Q: The target is an XRE family transcriptional regulator from Alphaproteobacteria.

Target sequence: MNFEQKEALARTRKSDPEAIRARLKAARVVVGLGQKEFAEAVQVKQTTYNSQEIKGRPSLEVIRYLHTNHRIDANFILFGDFVQLPGDIQTALFEALSSHD

Starting nanobody, numbered sequentially: QVQLQESGGGLVQAGGSLRLSCAASGRTFRIYSMGWFRQAPGTEREFVAAISWISRPPYYADSVKGRFTISIDKAKNTVYLQMNSLKPEDTAVYYCAAPALVSSSRIRYYWGQGTQVTVSS

Computed backbone of the complex, before any changes:
């Protein structure tokens, strides 16, 4: 996957709710937790987290948790930048973003 | 398409230890994490612990923190649960679980058959 393909898949520099939702879902997939367990790990109510994910409006708690515990930073979640990510994390995130039915 | 097999359950006295194992087979390339849930009679299945194959660290339910340790052997597609300082309330059937990506951002859980853990006083 070349750089331009990665930018298209991560929707780099796009911060609309749909773009943020896609990256947030991919991040949770890489963390390997369902919505309930992820919400528990972040210490927010499941319904609150589900709303944040659907609306593409992650709270600071969610963003901090992903950065601190899983090395997935705010620049990826909010803006789709990826070159700063560790190589193993970047590979897993692009695999999750590129998944098909 | 993913099969999970638990082992290591049994009867142990309170304060004792057990180590559970769960081996994954089949189409394992789409597994991002593995973990454990448990269910006592008349209750809902509850989360115990999980570990990501990629992003670590592991995550634990509050009721088991400091007593249980989850670990993985990626080469064997196997997750382990070391359970120390066991209490009677830890008595349950323990299920291995693997969330797997089945479509764009959609996760399905695959489950093992379960292994009984009984902690006597």
């Amino acid at each position: 996957m070349n750089f331009e393909q990665k930018e298209a898949l991560a929707r780099t520099r796009k911060s609309d709710p749909e773009a943020i939702r896609a990256r947030l879902k991919a991040a949770r997939v890489v963390v390997g937790l369902g919505q309930k367990e992820f919400a528990e790990a972040v210490q927010v109510k499941q319904t609150t987290y589900n709303s944040q994910e659907i609306k593409g409006r992650p709270s600071l708690e969610v963003i901090r948790y992903l950065h601190t515990n899983h090395r997935i930073d705010a620049n990826f979640i909010l803006f789709g930048d990826f070159v700063q990510l560790p190589g193993d994390i970047q590979t897993a995130l692009f695999e999750a973003l590129s998944s098909h039915d | 398409q993913v099969q999970l097999q638990e082992s290591g359950g049994g009867l142990v006295q309170a304060g004792g230890s057990l180590r559970l194992s769960c081996a994954a087979s089949g189409r394992t390339f789409r597994i991002y994490s593995m973990g454990w849930f448990r269910q006592a009679p008349g209750t809902e299945r509850e989360f115990v612990a999980a570990i990501s194959w990629i992003s670590r660290p592991p995550y634990y339910a509050d009721s088991v923190k400091g007593r249980f340790t989850i670990s993985i052997d990626k080469a064997k597609n196997t997750v382990y649960l070391q359970m120390n300082s066991l209490k009677p309330e830890d008595t349950a059937v323990y299920y291995c679980a693997a969330p797997a990506l089945v479509s764009s951002s959609r996760i399905r859980y695959y489950w093992g058959q379960g292994t009984q853990v009984t902690v006597s006083s």

A: All structures and binding effects here are computed, not measured.

Q: The binder's CDR1 residue Tyr32 rests on target Val29, and its Ser33 hydrogen-bonds to the backbone of target Gly32. Would Y32F with S33D change binding?

A: Yes, predicted binding is weaker, with no reliable pose. Aspartate may be poorly tolerated so close to the target's backbone, but the two mutations aren't separated.

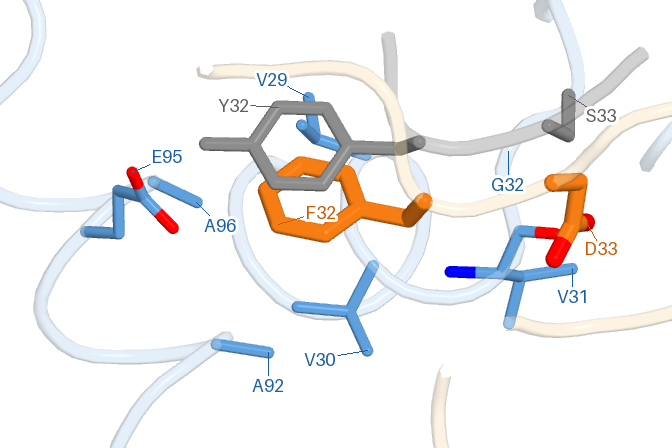
Y32F and S33D near target Val29 and Gly32, with old side chains gray, new ones orange and target residues blue. Throughout, dashed lines are the polar contacts of just the one model drawn; the description keeps to bonds found in a majority of the models.

Q: In CDR3, Ser104 grazes target Ser99, His100 and Asp101, while Tyr109 hydrogen-bonds to target Gly34's backbone. Do S104D and Y109D cost anything?

A: Yes, predicted binding drops and the placement becomes uncertain. The new negative charges may be repelled by target Asp101 and Glu37.

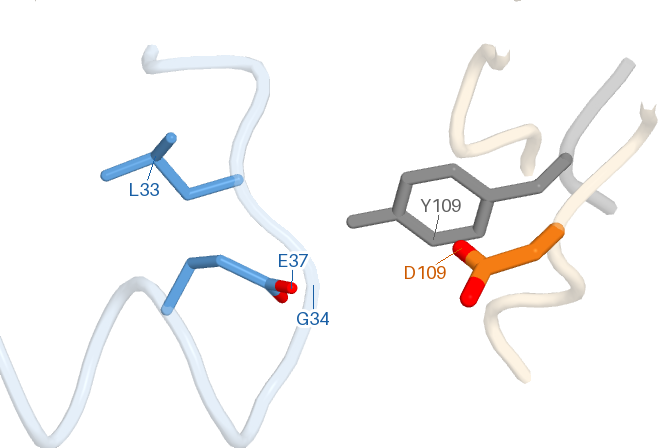
Y109D beside target Leu33, Gly34 and Glu37.

Q: In CDR2, Ala50 brushes target Leu33, and Tyr59 packs against and hydrogen-bonds to target Glu40 and Ala41. Would A50K with Y59D compromise the hold?

A: Likely so; no dependable complex is predicted. Lysine may crowd the interface, and aspartate trades a broad ring for a charge near a target glutamate.

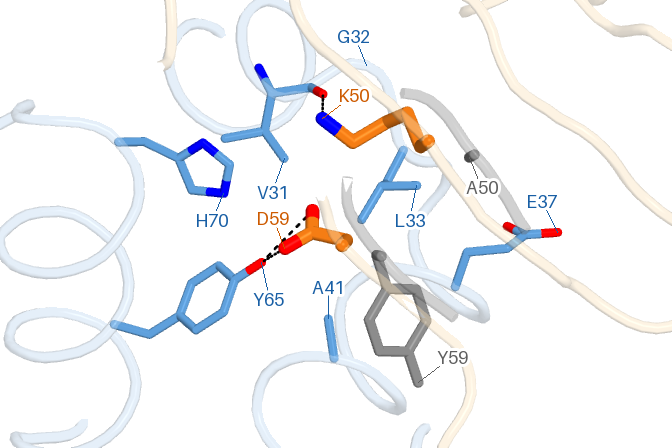
Y59D and A50K near target Leu33, Glu37 and Ala41.

Q: CDR3's Leu101 lies against target Ala96, and Tyr109 against target Gly34. Does L101D with Y109T gain or lose affinity?

A: It loses predicted affinity and has no clear pose. Both mutations shrink the available nonpolar surface, which could explain it.

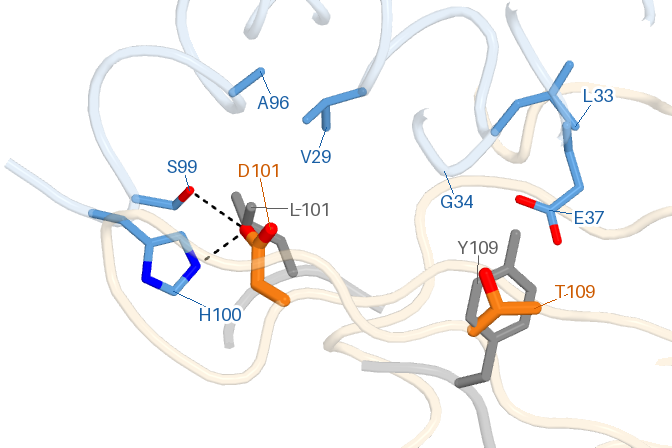
L101D and Y109T near target Ala96 and Gly34.

Q: Could L101F, at that Ala96 contact, boost binding together with S105G, where the serine skims target Lys25?

A: No, predicted binding stays about level. Phe101 reaches target Ala26, Val29 and Ala96, and Gly105 makes a backbone hydrogen bond with target Ser99. The extra contacts bring no evident gain, so the starting design remains the parent.

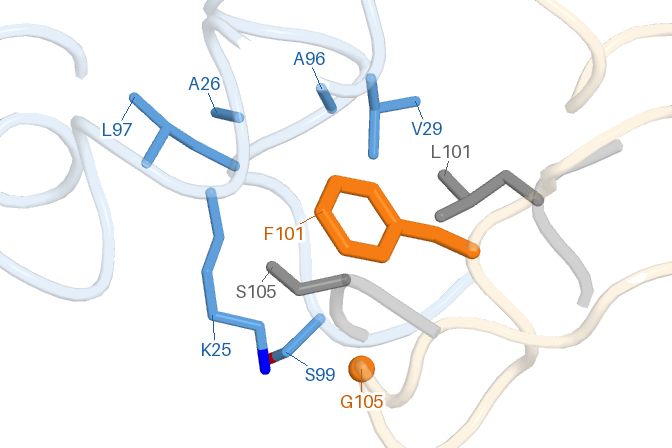
L101F and S105G near target Ala26, Val29, Ala96 and Ser99.

Q: CDR2's Ser52 hydrogen-bonds to target Val30's backbone. Would S52L make a difference alongside L101V, at the target Ala96 contact?

A: Yes, modelled binding weakens and the pose is unresolved. Leucine's side chain cannot hydrogen-bond, and valine has less reach; either might matter.

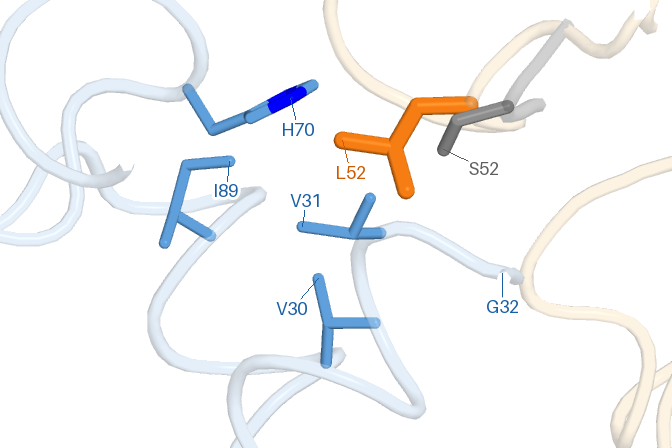
S52L beside target Val30, Val31 and Gly32.

Q: Do S52N and Y109E, replacing the residues bonded to target Val30 and Gly34, cost any binding?

A: Yes, binding is predicted to fall, without a trustworthy pose. Asparagine can still donate a hydrogen bond, so glutamate near target Glu37 is the likelier suspect.

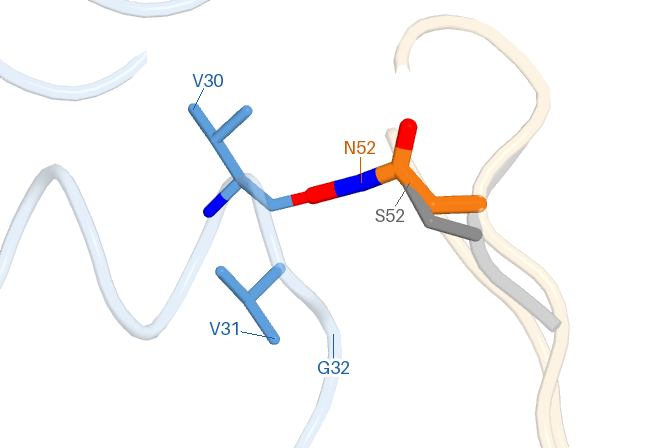
S52N beside target Val30, Val31 and Gly32.

Q: Ser33 both touches target Gly32 and bonds to its backbone. Would S33A compromise the hold?

A: Unlikely; the predicted hold tightens, and this becomes the parent. Ala33 still packs against Gly32 without the hydrogen bond. Perhaps a methyl group suits this close approach better than a hydroxyl that must shed water.

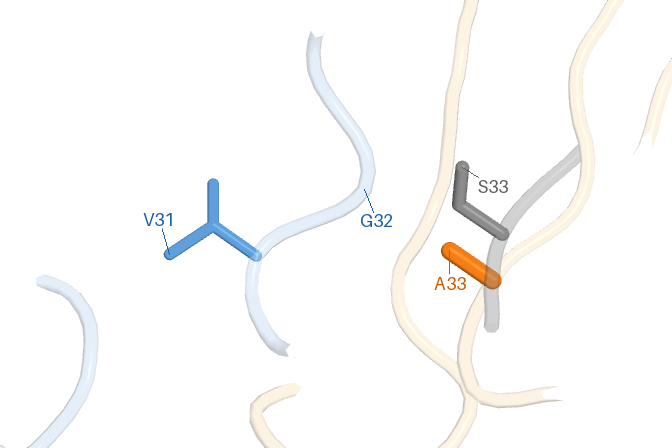
S33A beside target Val31 and Gly32.

Q: Ala33 sits on target Gly32, and CDR3's Ile107 on target Val29. Does A33P with I107Y gain or lose affinity?

A: It loses a great deal of predicted affinity, and no convincing pose emerges. Proline may distort the binder's backbone, or tyrosine may be too bulky here.

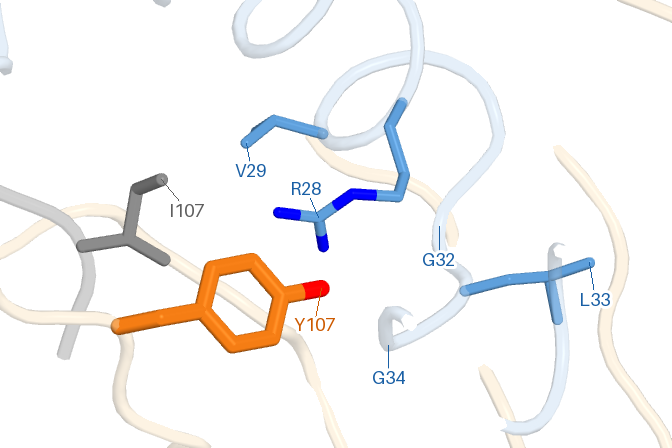
I107Y near target Arg28, Val29 and Gly32.

Q: In the parent, Tyr32 contacts target Val29 and Ala92. Could Y32F alone boost binding?

A: Yes, predicted binding improves, and the mutation is kept. Phe32 adds contacts with target Val30, Glu95 and Ala96, although binder Tyr59 loses its bond to target Ala41. Without the hydroxyl, the ring probably settles better into this largely nonpolar patch between helices. That also points to S33D as the earlier pairing's problem.

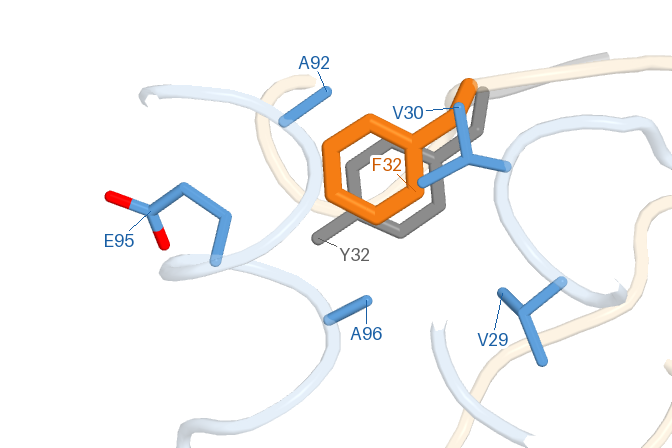
Y32F among target Val29, Val30, Ala92, Glu95 and Ala96.

Q: CDR1's Arg30 hydrogen-bonds to target Ser98's backbone, and Ser105 bonds through its own backbone to target Lys25. Would R30H with S105Y change binding?

A: Yes, it is predicted to weaken. His30 only rests on target Ser99. Tyr105 keeps the Lys25 bond, adds one to target Arg11 and touches target Ala22, while binder Pro57 leaves target His70. Losing arginine's reach and charge may outweigh the additions.

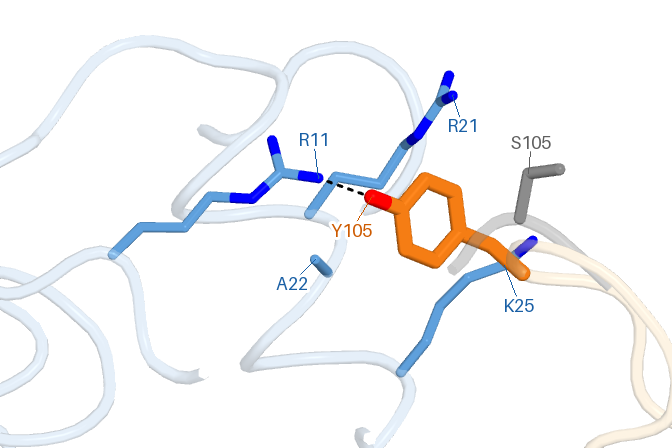
S105Y near target Arg11, Ala22 and Lys25.

Q: CDR2's Ser55 hydrogen-bonds to target His70, and Tyr109 to target Gly34. Is there a cost to S55I with Y109Q?

A: Yes, predicted binding declines. Ile55 packs against target Val30, His70 and Ile89 but cannot make the hydrogen bond, and Gln109 finds no lasting partner. Binder residues Ser52, Pro57 and Tyr59 also lose packing, suggesting that CDR2 is nudged out of place.

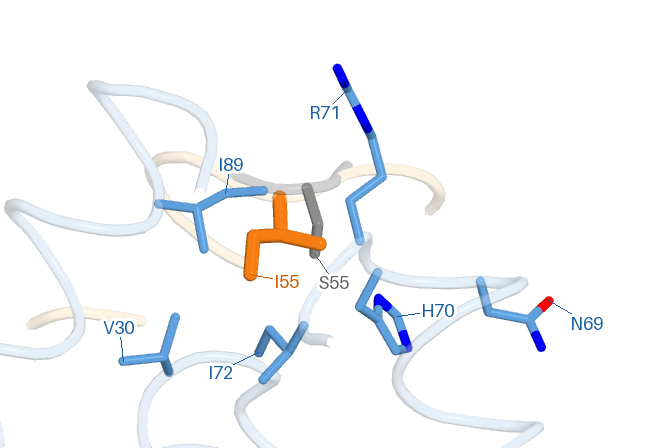
S55I near target Val30, His70 and Ile89.

Q: Ser52 bonds to target Val30 and touches target Val31, while Ser105 bonds to target Lys25. Would S52N with S105G compromise the hold?

A: Unlikely; the modelled hold strengthens, and both carry forward. Asn52 bonds to Val31's backbone, Gly105 retains the Lys25 bond, and binder Ile107 gains contact with Lys25. The longer amide may fit better, or glycine may relax CDR3; neither is tested alone.

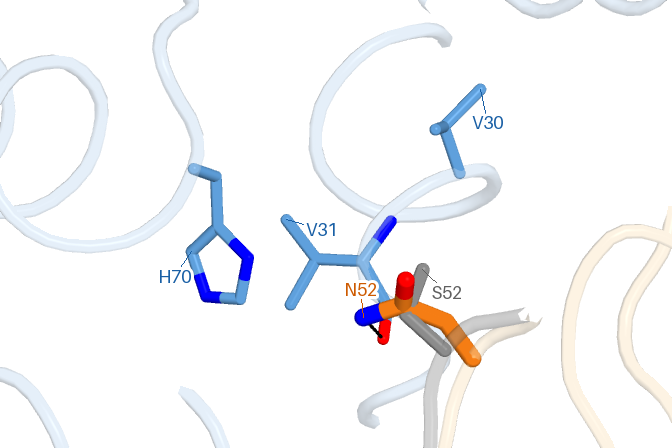
S52N beside target Val30, Val31 and His70.

Q: CDR2's Ile54 packs against target Asp88, Ile89 and Ala92. Does I54L gain or lose affinity?

A: It loses predicted affinity. Leu54 keeps Asp88 and Ile89 but misses Ala92. The two side chains are isomers, so isoleucine's branching close to the backbone probably fits this helix face better.

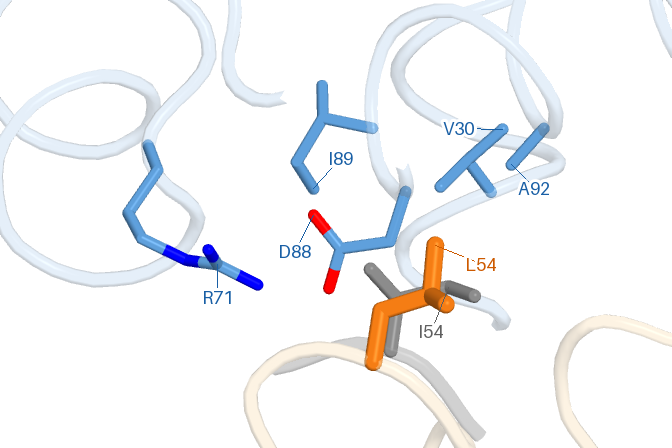
I54L against target Asp88, Ile89 and Ala92.

Q: Arg30 now forms a salt bridge with target Asp101. Could R30E boost binding?

A: No, predicted binding falls sharply. Glu30 holds no stable contact with the target. Reversing the charge removes the salt bridge and probably adds repulsion from the target's acidic C-terminal region.

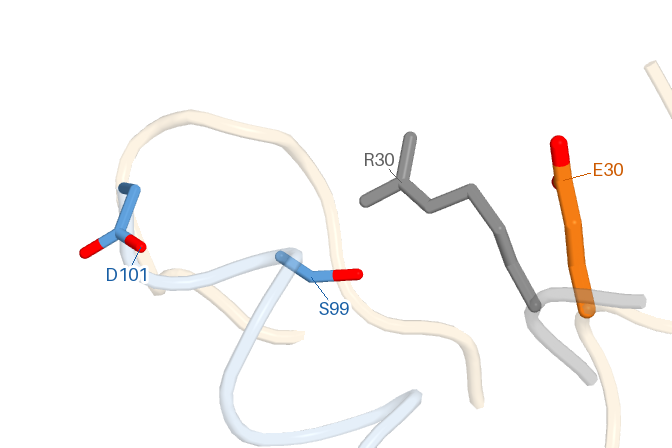
R30E near target Ser99 and Asp101.

Q: CDR2's Pro57 touches target His70, and Tyr109 bonds to target Gly34's backbone. Would P57V with Y109R change binding?

A: Yes, predicted binding is much stronger, giving a new parent. Val57 contacts target Asn69 as well as His70, while Arg109 only grazes target Gly34 and Glu37. The pose shifts: binder Arg30 now packs on target Ala92 and Glu95, forming a salt bridge with the latter, as binder Phe29 and Phe32 give up contacts there. Replacing proline may free CDR2, and arginine may complement Glu37's charge, but the credit cannot be divided.

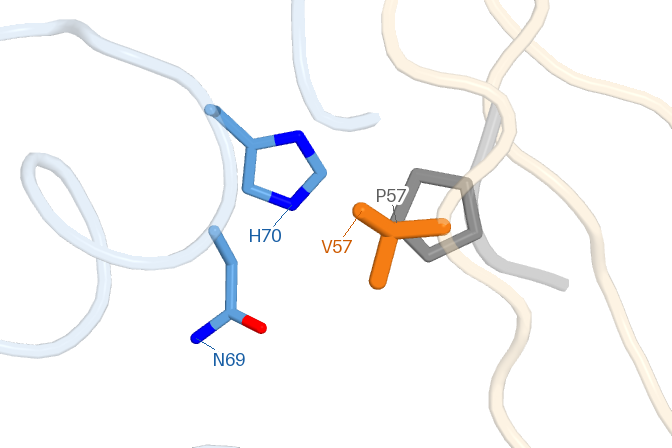
P57V beside target Asn69 and His70.

Q: Gly105 now makes a backbone-to-backbone hydrogen bond with target His100. Does G105T cost anything?

A: Yes, modelled binding is lower. Thr105 keeps that bond and adds another to His100, but binder Ser104 loses its own bond to His100, and binder Arg106 leaves target Asp101. Despite some new packing elsewhere, a branched residue may constrain the loop unfavorably.

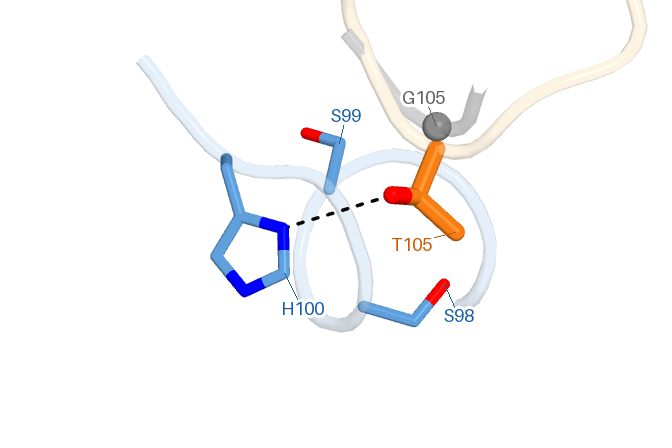
G105T beside target Ser98, Ser99 and His100.

Q: Which design comes out best overall?

A: The one combining Y32F, S33A, S52N, P57V, S105G and Y109R. It has a confidently modelled interface and is predicted to bind far better than the start.

Its sequence: QVQLQESGGGLVQAGGSLRLSCAASGRTFRIFAMGWFRQAPGTEREFVAAINWISRVPYYADSVKGRFTISIDKAKNTVYLQMNSLKPEDTAVYYCAAPALVSSGRIRRYWGQGTQVTVSS

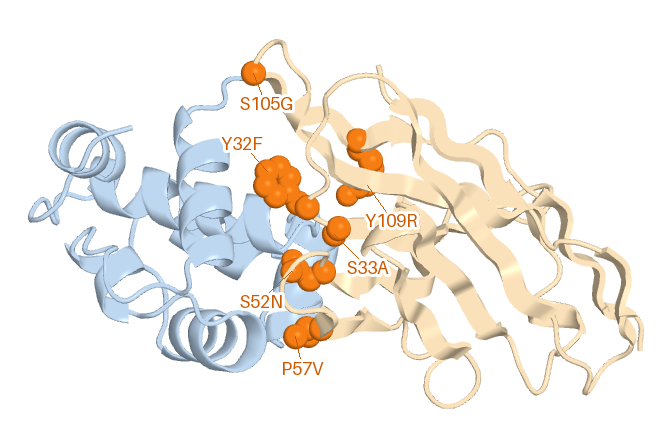
The final complex, with the target pale blue, the binder pale orange and side chains that differ from the start as orange spheres.

Q: What does this target want from a binder?

A: The predictions favor close nonpolar packing around target Val29 to Gly32, supplied by the binder's Phe32, Ala33, Pro99 and Ile107, with Ile54 against the helix bearing target Ile89. Polar side chains fit where they have partners: Asn52 at the backbone of target Val30 and Val31, Ser55 at target His70, and Tyr59 at target Glu40. Arg30 supplies a positive charge for target Glu95, and flexible Gly105 lets CDR3 lie along the target's tail. Val57 and Arg109 are favored as a pair.

The predictions argue against acidic replacements: every design with one fares worse, though only R30E is tested alone. They also disfavor leucine at binder position 54 and threonine at 105, where even an added hydrogen bond does not make up for the contacts its neighbors lose.